Our target is a DUF6894 domain-containing protein from Rhizobiaceae, and the sequence we have may be just one domain of it. The site combines a helical stretch, running from V31 to D43, with nearby strands and loops. It mixes acidic side chains with hydrophobic ones.

The target sequence: MPHFYFNLVDHEGFSGGEEAYAFPDVATALVEAEIVLAEMALDGLPQGPLGRLEVEVLDEARVCVGKVSLELRRQIFP

Our binder is a nanobody of 114 residues, which starts as: QVQLVETGGGLVQPGGSLRLSCTASGFMFSYRRMTWYRQAPGKQRELVAVISANGSRTNYTDSVRGRFTISRDNTKNMVYLQMNSLKPEDTAVYYCNVAGYDSWGQGTQVTVSS

In silico complex, binder last:
Amino acid sequence: MPHFYFNLVDHEGFSGGEEAYAFPDVATALVEAEIVLAEMALDGLPQGPLGRLEVEVLDEARVCVGKVSLELRRQIFP
Amino acid sequence: QVQLVETGGGLVQPGGSLRLSCTASGFMFSYRRMTWYRQAPGKQRELVAVISANGSRTNYTDSVRGRFTISRDNTKNMVYLQMNSLKPEDTAVYYCNVAGYDSWGQGTQVTVSS
Repeated sequence: MPHFYFNLVDHEGFSGGEEAYAFPDVATALVEAEIVLAEMALDGLPQGPLGRLEVEVLDEARVCVGKVSLELRRQIFP
Repeated sequence: QVQLVETGGGLVQPGGSLRLSCTASGFMFSYRRMTWYRQAPGKQRELVAVISANGSRTNYTDSVRGRFTISRDNTKNMVYLQMNSLKPEDTAVYYCNVAGYDSWGQGTQVTVSS
């Protein structure tokens, strides 16, 4: 079963990437990354250096195989 | 493969206490919200308590608020439910769960009777 690493960017900065998790394929790993991204948004809106929340999915060779992100846009109308 | 194992149930008298434990594997536990549910005979499974990924936010169903405390240890992949001031209506099988996998453990039986 292939293993994946997950690099995270949230309102507090960069984290993750140390632990590998087993998933049947990239598509399944991306679904987990999407759910994790949603949970990060509940903990705090994007305010890191990139202005977004992000989860990057890496394979066993540390090559990026997918990425999911969220940006908050605010517009005030008169 | 998601695995959830509940332990710590038992028989206690009204007013007693129990601490339930849940060991979790097969998903990104430290980054996921965890929930305790319970199911009494002949009833639907009901939410008891929820805890955020980092443990900073918790919420409870009204019937247990002030008596039960949910907590987690992300270094051990564990979730806990401290149950105080137990009542006969707390009698049920208790389950921990994570959304998105439709995977359940066997649960742990809690029985409160005099």

We number each chain sequentially, without an antibody numbering scheme. Every structure here is computed, and every effect on binding is a judgement from a model of the interface rather than a measurement. Each variant is compared with the reference, the best design so far, and all substitutions are in the binder.

## Variant 1: F27H

The F27H variant's predicted affinity sinks below that of the starting design, which stays the reference. F27, in CDR1, only grazes the target's Y21 and E32, and with histidine there the model finds no reliable way to dock the binder. So light a contact hardly explains the loss, though phenylalanine may help hold the loop in shape.

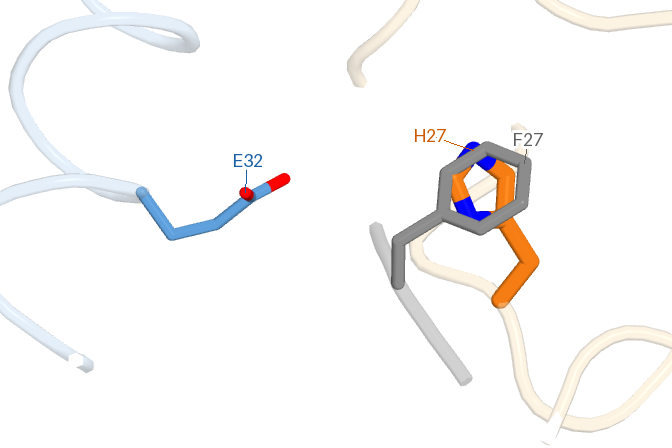
F27H beside the target's E32, with the old side chain gray, the new one orange and target residues blue, as in all the close-ups. Dashes in these pictures mark polar contacts in a single prediction; the text follows the consensus of the predictions, so the two can differ.

## Variant 2: S52N

S52N yields a binder that is predicted to grip the target more firmly. The serine, in CDR2, hardly reaches the target's D43, whereas the longer asparagine hydrogen-bonds to it, and that is the likely source of the gain. Elsewhere, the binder's R32 and Y101 gain packing against the target's E39 and E32 respectively, while its R57 stops packing against D43. We carry S52N forward.

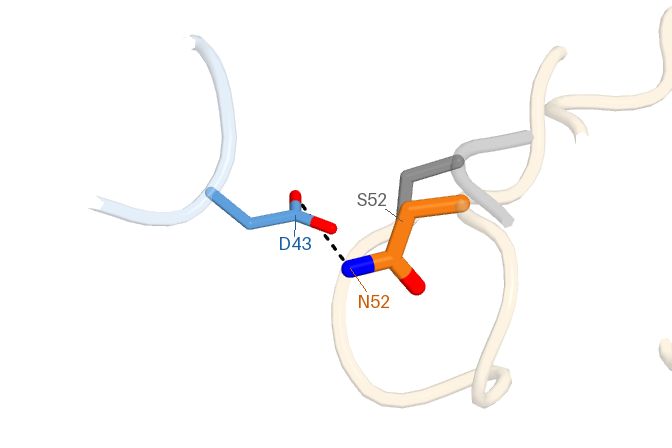
S52N with the target's D43.

## Variant 3: R33D

Our summary for R33D is a predicted improvement. This CDR1 position makes a backbone hydrogen bond to the target's E39 with either side chain. Aspartate adds some packing against E39, but it also brings two negative charges close together, which we would normally avoid. The contacts therefore don't fully explain the result. R33D joins S52N in the reference.

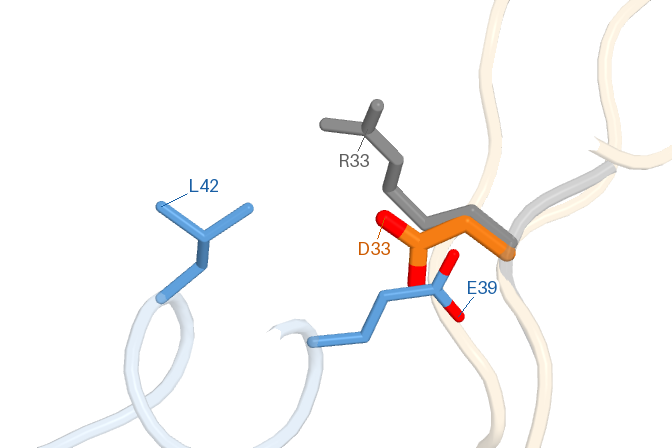
R33D with the target's E39 and L42.

## Variant 4: D33R+N54K+Y101S

In the D33R+N54K+Y101S variant, predicted recognition of the target is far poorer, and we keep none of it. The new charges look attractive: R33 forms a salt bridge with the target's E39, and K54 in CDR2 pairs with its D10 and E12, where asparagine has no lasting contact.

But in CDR3, serine gives up the hydrogen bond and packing that Y101 makes with the target's E32. The binder's R32 also loses its salt bridge and packing with E39, and its N52 loses packing against D43, although its M28 gains the target's V36. We cannot blame any single substitution, but we see that new salt bridges don't guarantee a better design.

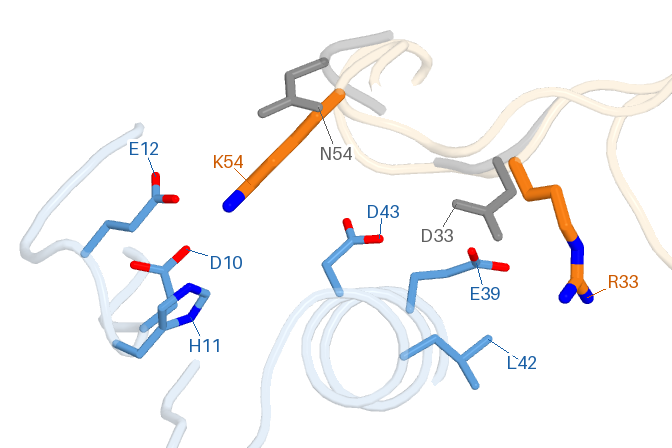
D33R and N54K with the target's D10, H11, E12, E39, L42 and D43.

## Variant 5: M28L

Consider M28L, which tends to leave predicted binding alone. M28, in CDR1, rests against the target's F6, Y21 and E32, and its backbone hydrogen-bonds to E32. Leucine keeps all this and also reaches F23 and V36, while the binder's Y31 gains a hydrogen bond to the backbone of the target's G16. Either hydrophobic side chain apparently suits this aromatic patch, and the reference keeps methionine.

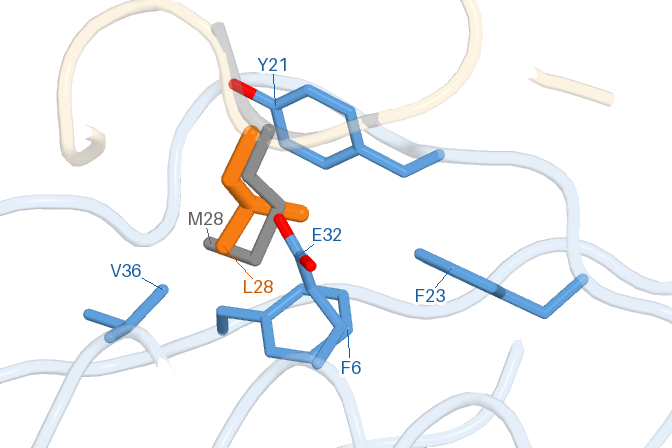
M28L with the target's F6, Y21, F23, E32 and V36.

## Variant 6: G100Y

Once G100Y is made, the modelled interaction is about as strong as in the reference. Glycine, in CDR3, only brushes the target's I35, while tyrosine lies against both V31 and I35. An aromatic ring is a reasonable partner for these greasy helix residues, yet the added contact brings no clear gain, so the reference is unchanged.

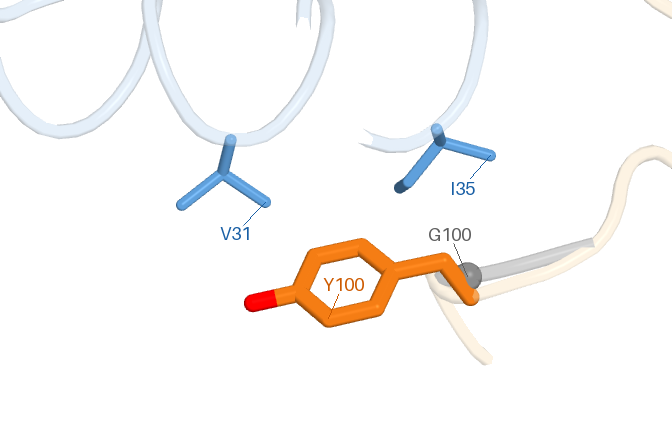
G100Y with the target's V31 and I35.

## Variant 7: Y31Q

The Y31Q variant's predicted affinity falls far below the reference's, and we set it aside. The binder's Y31, in CDR1, sits against the target's L8 and V36, on a strand and the helix. With glutamine, no dependable docking emerges. A flexible, polar side chain is presumably a poor replacement for a broad ring on this hydrophobic surface.

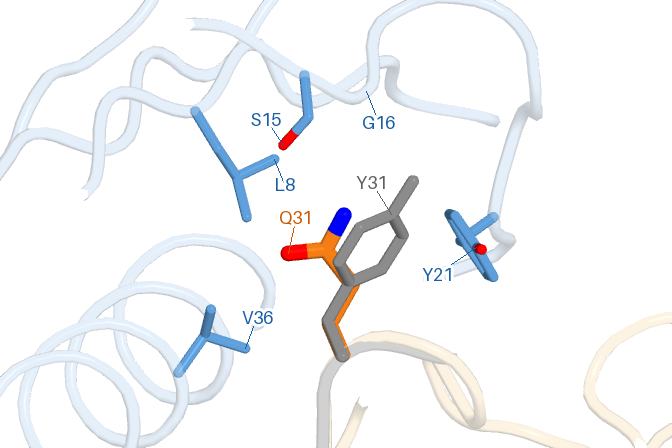
Y31Q, laid onto the earlier design's pose, with the target's L8, S15, G16, Y21 and V36.

## Variant 8: A53G

A53G yields a binder expected to hold the target about as firmly as the reference does. Neither alanine nor glycine at this CDR2 position stays in touch with the target, so the methyl group probably matters little. The binder's M28 picks up contact with the target's V36, to no clear effect. Alanine stays.

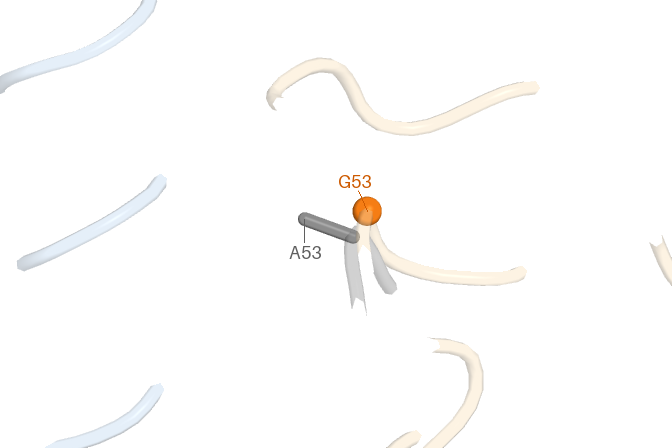
A53G, with no target residue close enough to be drawn.

## Variant 9: R32H

For R32H, the prediction is a large setback. The binder's R32, in CDR1, forms salt bridges with the target's E32 and E39, and lies along I35, V36 and E39. With histidine, the model cannot place the binder convincingly. Histidine is shorter and mostly uncharged, so it probably cannot span these glutamates or complement their charge. We keep arginine.

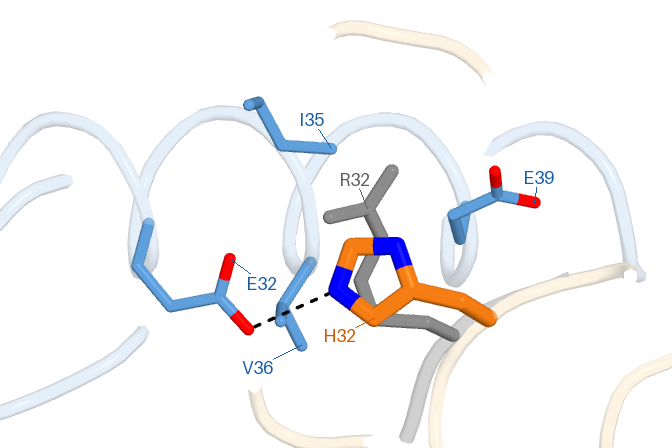
R32H with the target's E32, I35, V36 and E39.

## Variant 10: G100W

In the G100W variant, modelled recognition of the target is much poorer, so glycine stays. Tryptophan does pack against the target's I35, which glycine only skims, and the binder's M28 gains V36. However, the binder's R32 loses its salt bridge to the target's E32 and its contact with V36, and its D33 no longer packs against E39. Since tyrosine is tolerated here, the bulkier double ring may be pushing CDR1 out of position.

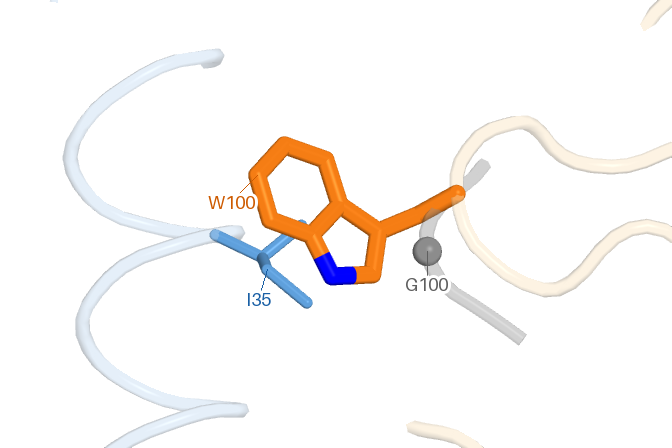
G100W with the target's I35.

## Variant 11: Y101W

Now take Y101W, which leaves computed binding roughly where it is. Tryptophan preserves tyrosine's hydrogen bond and packing with the target's E32, and extends to its F23, T28 and V31. Both side chains offer a ring and a hydrogen-bond donor, which may be what this position needs. The wider contact earns nothing clear, and we retain tyrosine.

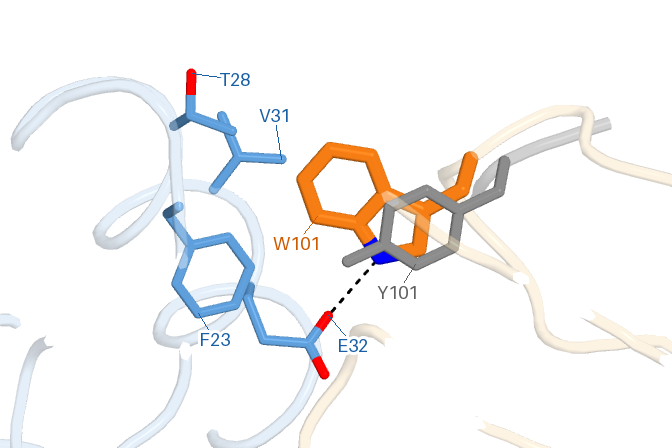
Y101W with the target's F23, T28, V31 and E32.

## Variant 12: Y31D+G100S+Y101F

Once Y31D+G100S+Y101F is made, the predicted interaction is severely undermined, and the reference stands. No trustworthy complex remains to inspect. Aspartate puts a charge where the binder's Y31 meets the target's L8 and V36, serine replaces the glycine beside I35, and phenylalanine lacks the hydroxyl that Y101 can offer to E32. After Y31Q, we might suspect position 31, but this variant cannot separate the causes.

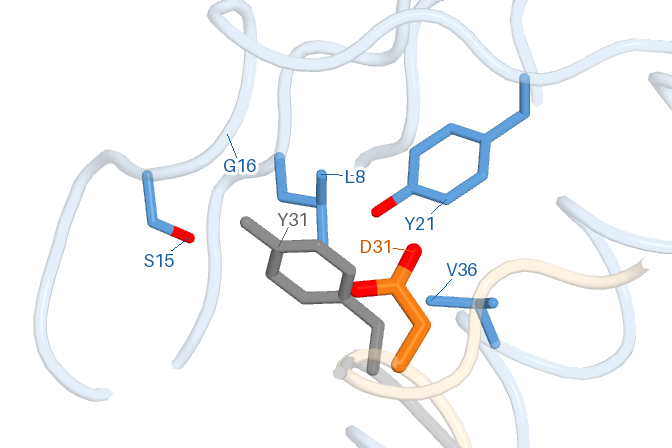
Y31D, laid onto the earlier design's pose, with the target's L8, S15, G16, Y21 and V36.

## Variant 13: N52S

The N52S variant's computed affinity drops below the reference's. Returning to serine removes asparagine's hydrogen bond and packing with the target's D43, leaving only a glancing contact. The binder's R57 gains packing against the target's L42, evidently without making up the difference. We have now tested this exchange in both directions, and asparagine stays.

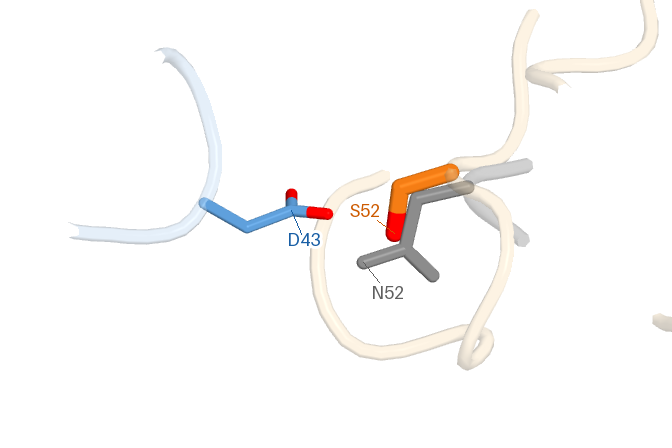
N52S with the target's D43.

## Variant 14: M28E

M28E yields a binder predicted to grip far less firmly, and we discard it. Methionine lies against the target's F6, Y21 and E32, but with glutamate the model settles on no credible arrangement. A carboxylate among aromatic rings, and next to another glutamate, is likely to be costly. Together with the tolerance for leucine, this suggests the position needs a hydrophobic side chain.

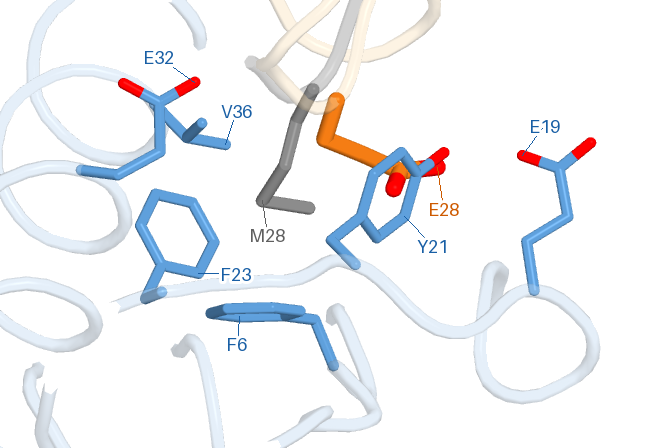
M28E, laid onto the earlier design's pose, with the target's F6, E19, Y21, F23, E32 and V36.

## Variant 15: R32D

We can sum up R32D as a major predicted setback, leaving the reference as it is. Again there is no reliable docking. Aspartate is too short to copy arginine's packing along the target's I35 and V36, and should repel E32 and E39 where arginine pairs with them. As with histidine, losing both length and positive charge seems to be the problem.

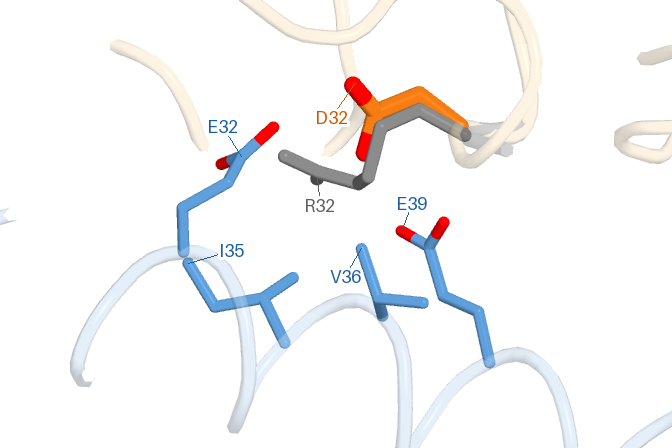
R32D with the target's E32, I35, V36 and E39.

## Variant 16: N54K+T58I+G100Y

In the N54K+T58I+G100Y variant, predicted recognition of the target is better, and all three substitutions enter the reference. K54 forms salt bridges with the target's D10 and E12, which asparagine does not engage. Y100 covers the target's V31 and I35, and the binder's R57 gains packing against L42. Position 58, in CDR2, has no consistent contact before or after.

The lysine is a tempting explanation, since G100Y alone is neutral. But N54K also appears in the much poorer variant 4, and neither it nor T58I is tested alone, so the credit belongs to the combination.

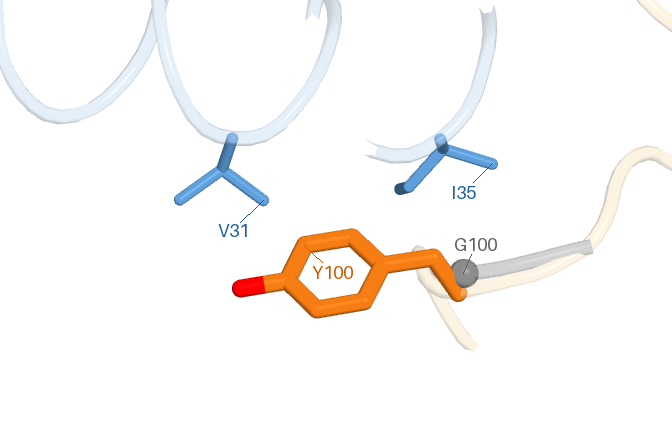
G100Y with the target's V31 and I35.

## Variant 17: M28L

Consider M28L in this new background, where it makes little difference to predicted binding. As before, leucine keeps methionine's contacts with the target's F6, Y21 and E32, including the backbone hydrogen bond, and adds F23 and V36. The two side chains again seem interchangeable, and methionine remains.

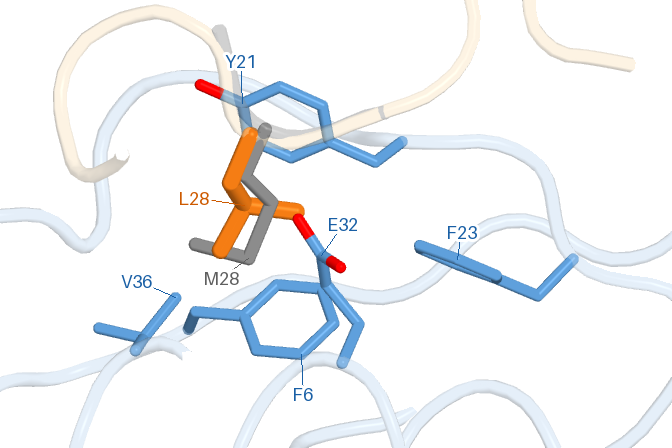
M28L with the target's F6, Y21, F23, E32 and V36.

## Variant 18: Y31F+K54R+Y100G

Once Y31F+K54R+Y100G is made, the modelled interaction is weakened, and we do not adopt it. The binder's F31 keeps the target's L8 but trades V36 for G16. R54 retains the salt bridge to D10, yet merely packs against E12. Glycine gives up tyrosine's hold on the target's V31 and only grazes I35.

The binder's M28 also loses its backbone hydrogen bond to the target's E32, and its R32 loses packing against E32 and V36. These losses may add up, but we cannot apportion them among the substitutions.

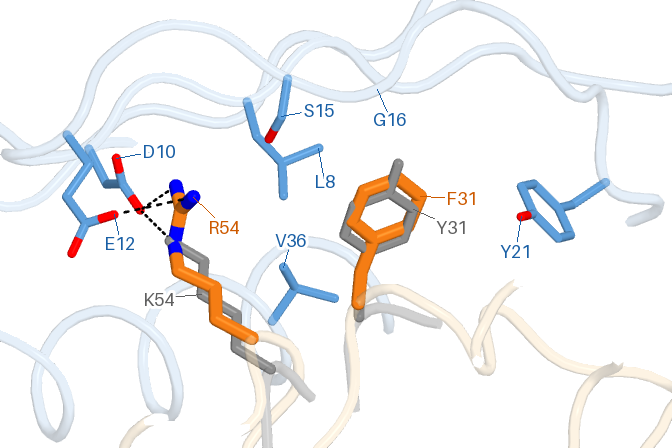
Y31F and K54R with the target's L8, D10, E12, S15, G16, Y21 and V36.

## What this target wants

Our best design overall is variant 16, which carries R33D+S52N+N54K+T58I+G100Y relative to the start. It is predicted to bind far better than the starting design, with a confidently modelled interface.

Its sequence: QVQLVETGGGLVQPGGSLRLSCTASGFMFSYRDMTWYRQAPGKQRELVAVINAKGSRINYTDSVRGRFTISRDNTKNMVYLQMNSLKPEDTAVYYCNVAYYDSWGQGTQVTVSS

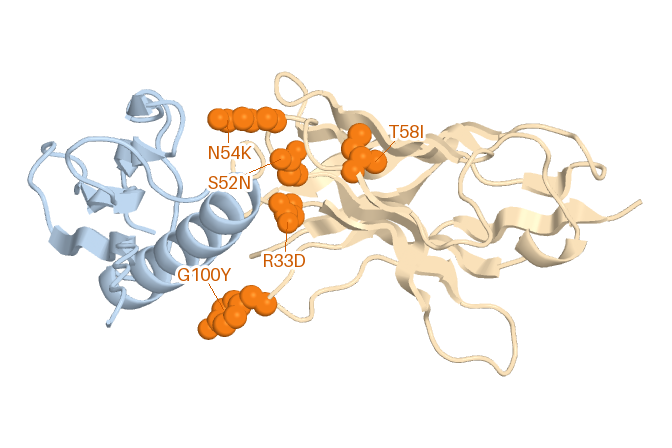
The whole final complex, with the target pale blue, the binder pale orange, and the side chains that differ from the start as orange spheres.

The predictions favor a binder anchored by CDR1. They call for arginine at position 32, reaching between the target's E32 and E39, and for methionine or leucine at 28, against the target's F6 and Y21. They favor tyrosine at 31, over the target's L8 and V36, and phenylalanine over histidine at 27. At 33 they prefer aspartate to arginine, for reasons that remain unclear.

In CDR2, the predictions favor asparagine at 52, hydrogen-bonding to the target's D43, with the binder's R57 pairing with the same aspartate. Lysine at 54, facing the target's D10 and E12, is supported only in combination with I58 and Y100. In CDR3, position 100 accepts glycine or tyrosine, and 101 accepts tyrosine or tryptophan, each a ring that can hydrogen-bond to the target's E32.

Finally, the predictions warn us against an acid at binder position 28, a polar replacement for the ring at 31, a shorter side chain without positive charge at 32, and tryptophan at 100. They favor additions at the edges of the site that leave the CDR1 contacts intact.